The target is a HAD hydrolase-like protein from Lapidilactobacillus.

Target sequence: MIKNLIWDYDGTLYDTYPKMLHCLHQALADFGQTSLNRDELYRLIKIKSIRFALNYYQQVYGIPADQVNQRLHSYMRAPDALVVKPFAGVAAVLRQVVAAGGVNLLETHNNHEAIAQMEQDGLWQYFAGGITADDDFPRKPDPTGLNALVAQHRLHPAQTVMVGDRRLDIEAGTAATLPTIYFDPDHFTDAPMATYTVDQIAAISPLLTAAEPGDFFELVRKF

Starting minibinder: MSLLGKFVTIMAELMGVSPFAIFHELMPDDIPFEDVKSFFQDEENVEEMLEEAKKLAKKYDGTEENFKEVMKEMREKLKERMKEKKQ

Computed backbone of the complex, before any changes:
């Protein structure tokens, strides 16, 4: 029975990609790259990374990756930047875990501002802790952060699931010997090895009441 | 355009796909980008990889499945050549 969830932040708890894409598109345009396919760029940064996309534009088009990255961060901090909100269903799932006596934990490459945002939105109260970029762990897909969270909180690995929207999250969970939930709202199908795949956060809820991870196949889009 | 960018563009032309698609599939997940970048800064390495790319592009049949197979072989050749240069 699933009891504990370890969560990624970007693209899993919070719908951060629209803002990231908008700001990245603008930063690339400032340095002369105005012929962009937004869907292609979204897929690239989601499946690979922003750094990977910057390297591509640098190698192929001569766009200065570090300066674009600096401009990107400037745009993301602008007062008129797009508002980032939790995905629908996140609060309900977090509450359900706690109400059942389970634990929510965070594992993100984002910094401490992710936690600050969750505090403002009243979501951090459902978490027992987490690891951010500020905590000096090897980045996913290295399982070290997940292993540390499981040990620190004395969690049962077979009852603890890594939830993420990117292949690296699923690989990290698998390397930590945890079941995994791949949140794939865009149907990229980039992590088919996940224990479960959902396209809505609310679809996690039935998994928390199942006797075994595979017993509620009809409630999970992929078994 | 760097030498890596030139390689990517030429291979894309040979296969009739976008340079984006080549770059996306070429980069190994298990090797730091800076190591791949450094490897492609040597013109001899680029020429050797272009010879491999020409051979592999002839195997390409235009389907997505075959594209992934061709690029997997290309990544394996890249890794092999990088190991040889470290010795």
């Amino acid at each position: 029975m699933i009891k504990n969830l370890i969560w990624d932040y970007d693209g899993t708890l919070y719908d951060t990609y629209p803002k990231m894409l908008h700001c990245l598109h603008q930063a690339l345009a400032d340095f002369g790259q105005t012929s962009l396919n937004r869907d292609e760029l979204y897929r690239l940064i989601k499946i690979k990374s922003i750094r990977f996309a910057l390297n591509y534009y640098q190698q192929v088009y001569g766009i200065p990756a570090d300066q674009v990255n600096q401009r990107l961060h400037s745009y993301m901090r602008a007062p008129d930047a797009l508002v980032v909100k939790p995905f629908a269903g996140v609060a309900a799932v977090l509450r359900q875990v706690v109400a059942a006596g389970g634990v929510n934990l965070l594992e993100t490459h984002n910094n401490h501002e992710a936690i600050a945002q969750m505090e403002q939105d009243g979501l951090w109260q459902y978490f027992a802790g987490g690891i951010t970029a500020d905590d000096d762990f090897p980045r996913k897909p290295d399982p070290t952060g997940l292993n540390a969270l499981v040990a620190q909180h004395r969690l049962h690995p077979a009852q603890t699931v890594m939830v993420g929207d990117r292949r690296l999250d699923i690989e990290a969970g698998t390397a930590a010997t945890l079941p995994t939930i791949y949140f794939d709202p865009d149907h990229f199908t980039d992590a088919p090895m996940a224990t479960y795949t959902v396209d809505q956060i609310a679809a996690i809820s039935p998994l928390l009441t199942a006797a075994e991870p595979g017993d509620f196949f009809e409630l999970v889009r992929k078994f | 355009m760097s030498l890596l960018g030139k390689f990517v563009t030429i291979m894309a032309e040979l296969m009739g796909v976008s340079p984006f698609a080549i770059f996306h599939e070429l980069m190994p997940d298990d090797i730091p980008f800076e190591d791949v970048k450094s490897f492609f800064q040597d013109e001899e390495n680029v020429e050797e990889m272009l010879e491999e790319a020409k051979k592999l592009a002839k195997k390409y049949d235009g389907t997505e499945e075959n594209f992934k197979e061709v690029m997997k072989e290309m990544r394996e050749k890249l890794k092999e050549r990088m190991k040889e240069k470290k010795q």

Every structure and outcome here is computed rather than measured, so each verdict on binding rests on an assessment of a predicted interface.

The starting design serves as the template, and the first variant changes it at two places, L4F and F23M. The result is a much poorer predicted binder. In the binder's first helix, Phe4 rests against target Gln59 just as Leu4 does. In the second helix, Phe23 lies against target Phe52, Asn55, Tyr56 and Gln59, whereas Met23 keeps only the aromatic partners. Binder Phe20 also loses its backbone hydrogen bond to target Tyr56, although binder His24 gains one to target Lys48. A slim, flexible methionine probably covers this patch less well than a ring, but either change could contribute.

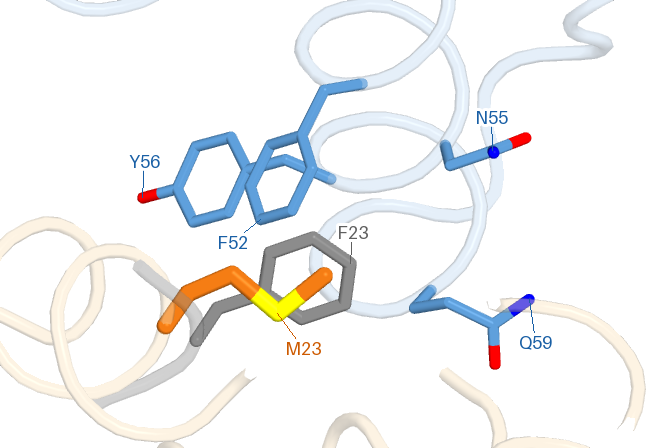
F23M beside target Phe52, Asn55, Tyr56 and Gln59, with the old side chain in gray, the new one in orange and target residues in blue. Throughout, dashed lines are the polar contacts of just the one model drawn; the text goes by what most predictions agree on, which may be fewer bonds.

With F23W alone, predicted affinity increases. Trp23 keeps all the partners of Phe23 and adds a hydrogen bond to the backbone of target Phe52. Tryptophan offers a broader ring system and an NH donor, and both plausibly help on a patch that mixes aromatic and polar groups. Nearby, binder Phe20 now reaches target Leu41, and binder His24 packs against target Leu44. This variant becomes the template.

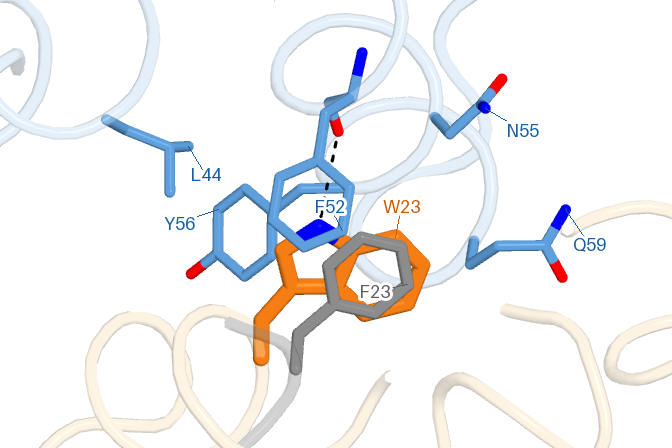
F23W with target Leu44, Phe52, Asn55, Tyr56 and Gln59.

Combining T9M with W23L gives a far poorer predicted binder. Thr9, in the binder's first helix, only grazes target Val60 in the template. The variant cannot be placed reliably on the target, so there are no new contacts to read. Leucine lacks the flat face and the donor of Trp23, which is a likely cost, though the longer Met9 may also interfere.

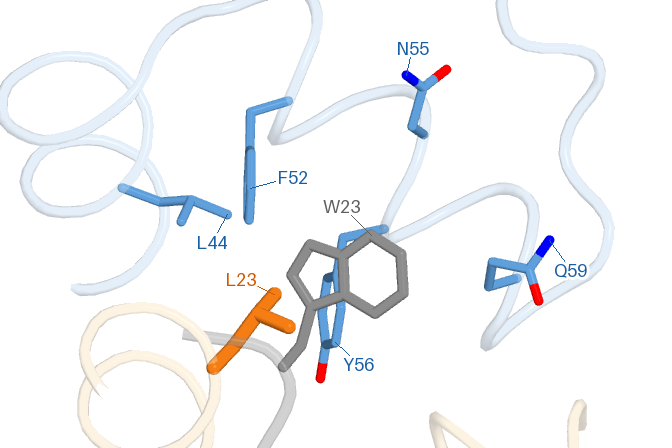
W23L with target Leu44, Phe52, Asn55, Tyr56 and Gln59.

Next come L4R and H24E, and predicted affinity decreases sharply. Again the model finds no dependable binding arrangement. The changes put charges where binder Leu4 lies against target Gln59 and binder His24 against target Leu44. Glutamate might seem a good partner for nearby target Lys48, but a carboxylate is costly to bury against leucine. We cannot tell which change matters more.

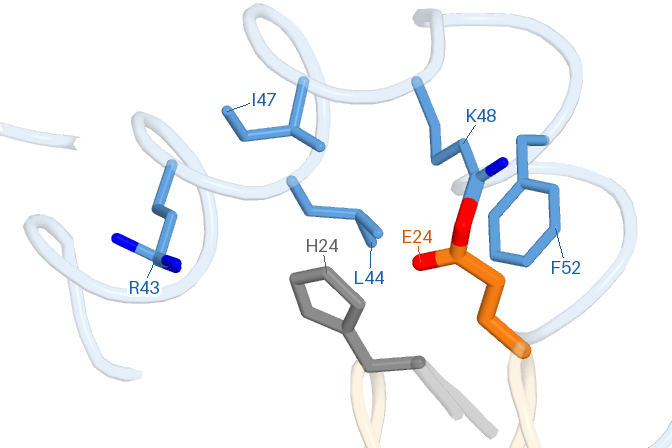
H24E with target Arg43, Leu44, Ile47, Lys48 and Phe52.

The variant carrying G5S and W23F is also a much poorer predicted binder, and its placement is uncertain. Returning to Phe23 removes the indole's hydrogen bond to target Phe52. Notice, however, that this sequence is simply the starting design plus G5S, and the starting design does form a defined interface. That casts suspicion on Ser5. Binder Gly5 skims target Gln59 and Val60, perhaps leaving little room for a side chain.

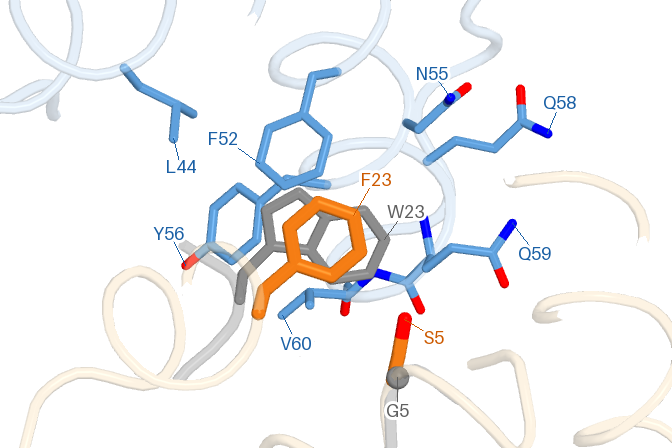
W23F and G5S laid onto the template's pose, with target residues including Phe52, Tyr56, Gln59 and Val60.

K37H, in the binder's third helix, leaves predicted affinity essentially unchanged. Lysine and histidine both make only glancing contact with target Gln59, so the positive charge at this edge seems to matter little. The template keeps Lys37.

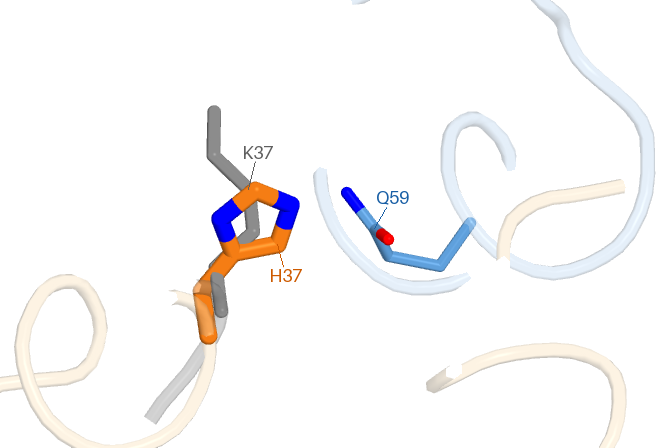
K37H with target Gln59.

In the same helix, F33A yields a poorer predicted binder. Phe33 lays its ring against target Asn55 and Gln59, while Ala33 has no lasting contact with the target. Polar side chains offer packing surface too, and a methyl group is apparently too short to reach them.

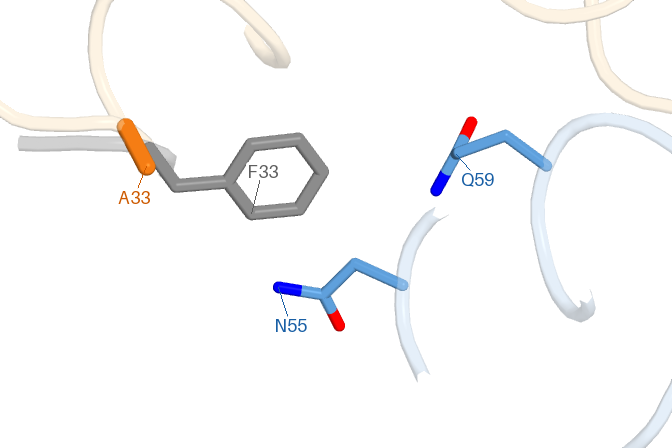
F33A with target Asn55 and Gln59.

When the change is F33Y, predicted affinity stays about the same. Tyr33 still packs against target Asn55, and its contact with Gln59 becomes a hydrogen bond. Such a bond may gain little where water can satisfy the same groups. Either ring serves, and Phe33 stays in the template.

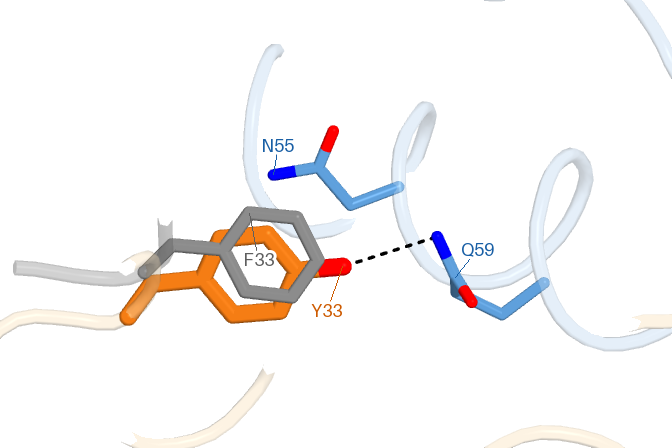
F33Y with target Asn55 and Gln59.

P19I and W23Y together, both in the binder's second helix, decrease predicted affinity greatly. Pro19 rests on target Tyr56, whereas Ile19 meets Val60 instead. Tyr23 hydrogen bonds to the target backbone at Phe52 and Tyr56 and packs against both residues, but gives up Asn55 and Gln59. Binder Phe20 also loses target Leu41. Extra hydrogen bonding evidently does not guarantee a better design. The lost packing may explain the outcome, as may replacing a rigid proline, and this variant cannot separate them.

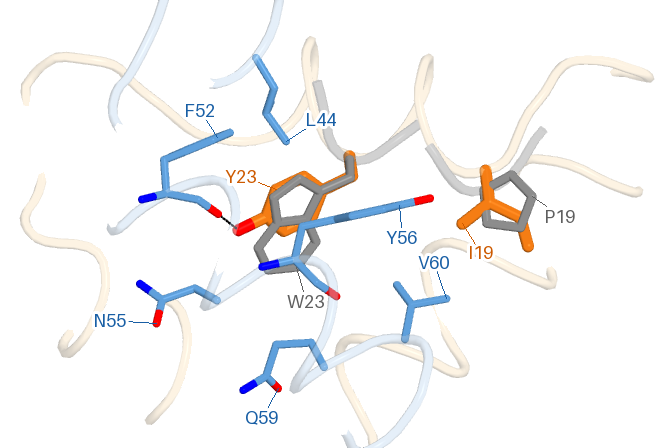
W23Y and P19I with target Leu44, Phe52, Asn55, Tyr56, Gln59 and Val60.

G5M by itself makes a far poorer predicted binder. The light contact of Gly5 with target Gln59 and Val60 gives way to a complex with no reliable orientation. Together with the serine variant, this suggests that glycine lets the first helix sit close to its neighbors. A residue with little contact can still be hard to replace.

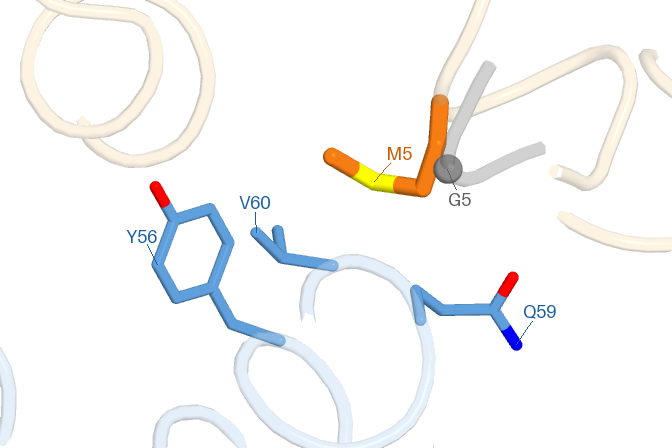
G5M with target Tyr56, Gln59 and Val60.

The pair H24F and M71A produces a better predicted binder. His24 packs only against target Leu44, while Phe24 spreads across Arg43, Leu44, Ile47 and Lys48. Binder Asp29 also gains packing against Lys48. A nonpolar ring suits leucine and isoleucine, as well as the hydrocarbon stems of arginine and lysine. Position 71, in the binder's fifth helix, has no persistent target contact before or after. The contacts therefore point toward Phe24, although an indirect effect of Ala71 remains possible. Both changes enter the template.

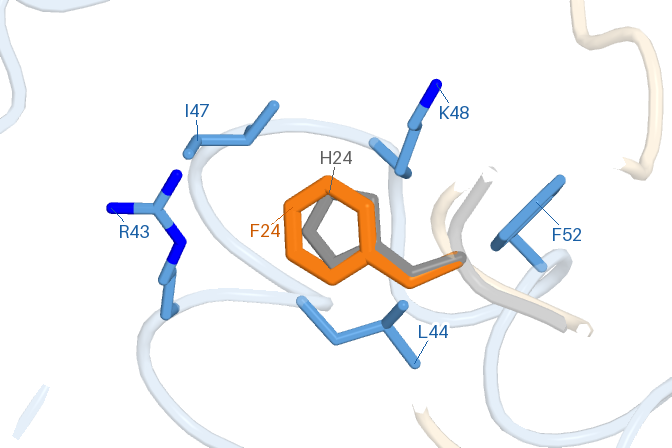
H24F with target Arg43, Leu44, Ile47, Lys48 and Phe52.

Q41E makes no appreciable difference to predicted affinity. Neither glutamine nor glutamate at this position in the binder's third helix stays in touch with the target, so the added charge probably has no partner there. The template is retained.

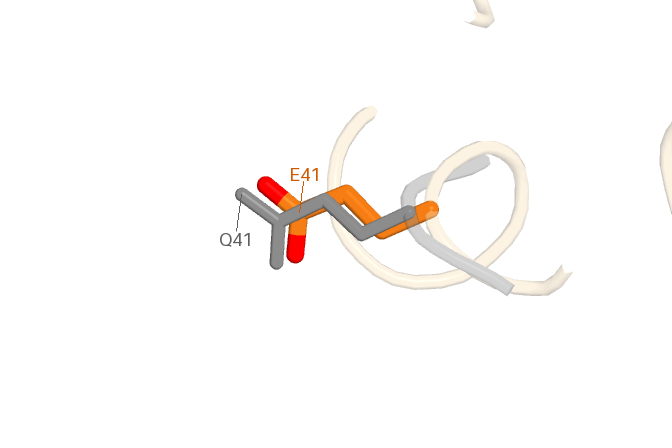
Q41E, with no target residue close enough to be drawn.

With L4F and F24L, predicted affinity decreases. Phe4 again meets only target Gln59, as Leu4 does. Leu24 holds target Leu44 and Lys48 but loses Arg43 and Ile47, and binder Asp29 no longer packs against Lys48. Reduced coverage at position 24 is a reasonable explanation, though Phe4 may share the blame.

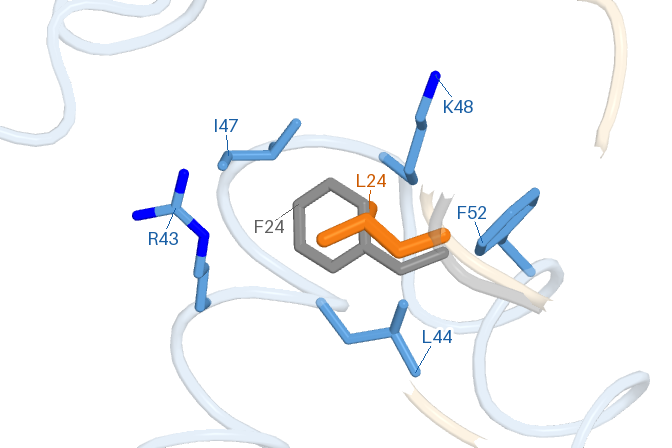
F24L with target Arg43, Leu44, Ile47, Lys48 and Phe52.

A variant joining F33S and K37L is a poorer predicted binder. Ser33 merely brushes target Asn55, where Phe33 covers both Asn55 and Gln59. Leu37 packs against Gln59 more fully than Lys37, and binder Val8 picks up target Val60. These gains seem not to make up for the missing ring, a reading consistent with F33A.

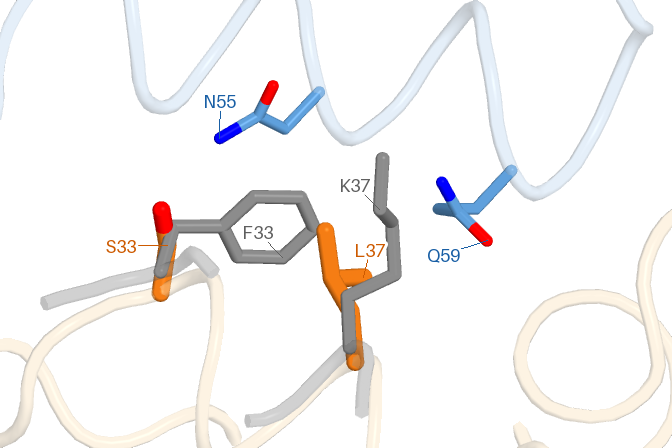
F33S and K37L with target Asn55 and Gln59.

Predicted affinity also decreases with F24I alone. Ile24 retains target Leu44 but loses Arg43, Ile47 and Lys48, and the packing of binder Asp29 against Lys48 disappears. Because Ala71 is still present, this comparison isolates position 24. Being hydrophobic appears insufficient here, with the reach and flat shape of phenylalanine also counting.

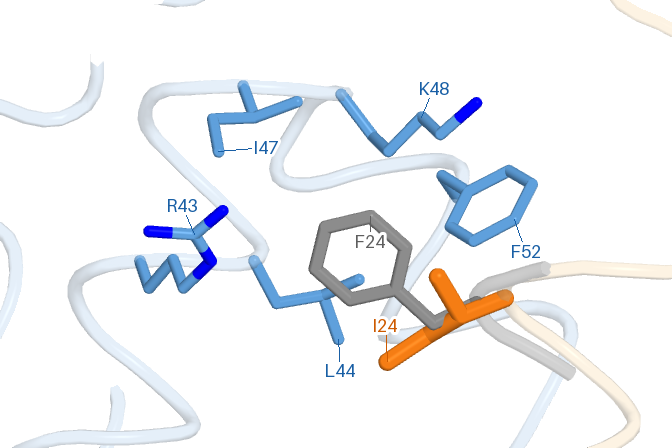
F24I with target Arg43, Leu44, Ile47, Lys48 and Phe52.

W23N gives a much poorer predicted binder, which the model cannot dock with any certainty. Asparagine can donate a hydrogen bond, but it is far too small to reproduce the spread of Trp23 over target Phe52, Asn55, Tyr56 and Gln59. The indole's value likely lies in combining a donor with a large surface.

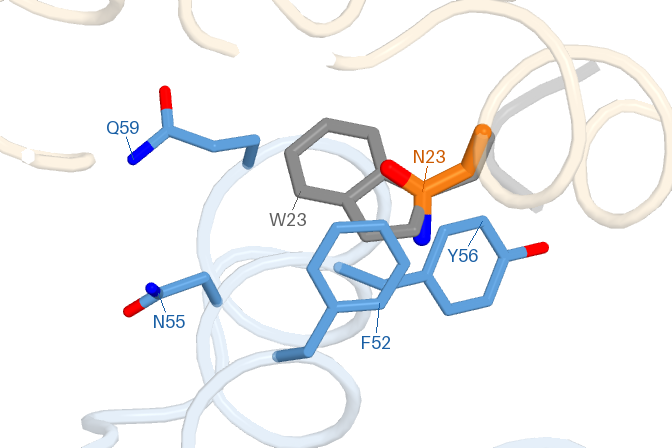
W23N laid onto the template's pose, with target Phe52, Asn55, Tyr56 and Gln59.

The best design overall carries F23W, H24F and M71A. It is a far better predicted binder than the starting design, and its interface is modelled with confidence.

Final sequence: MSLLGKFVTIMAELMGVSPFAIWFELMPDDIPFEDVKSFFQDEENVEEMLEEAKKLAKKYDGTEENFKEVAKEMREKLKERMKEKKQ

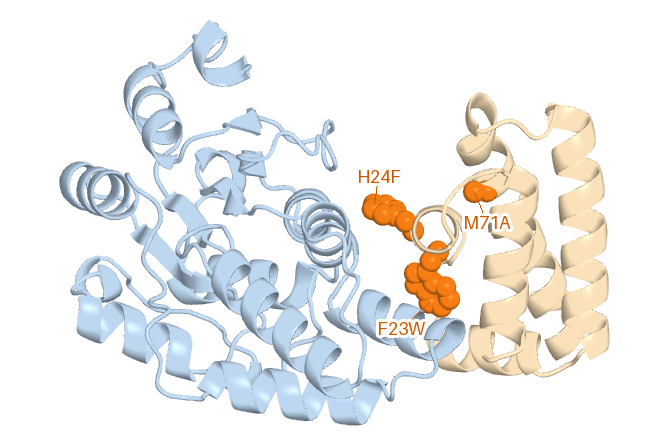
The whole final complex, with the target in pale blue, the binder in pale orange and side chains that differ from the start as orange spheres.

For this helical target surface, the predictions favor broad aromatic side chains on the binder. Position 23 does best with tryptophan, covering target Phe52, Asn55, Tyr56 and Gln59 while hydrogen bonding to the Phe52 backbone. Position 24 favors phenylalanine across target Arg43, Leu44, Ile47 and Lys48, and position 33 accepts phenylalanine or tyrosine beside Asn55 and Gln59.

Other binder contacts are present in the final model but have not been tested individually. Phe20 lies against target Glu40, Leu41, Leu44 and Tyr56, Met27 meets Phe52, and Asp29 forms a salt bridge with Lys48. At the binder's N terminus, Met1 rests on target Val60, while Ser2 hydrogen bonds to Gln59 and Leu4 packs against it.

The predictions argue against replacing the rings at binder positions 23, 24 and 33 with smaller aliphatic or polar side chains, and against adding bulk at Gly5. They give no support to charges at positions 4 and 24, though these were only tried together, and show little gain from the polar swaps at positions 37 and 41.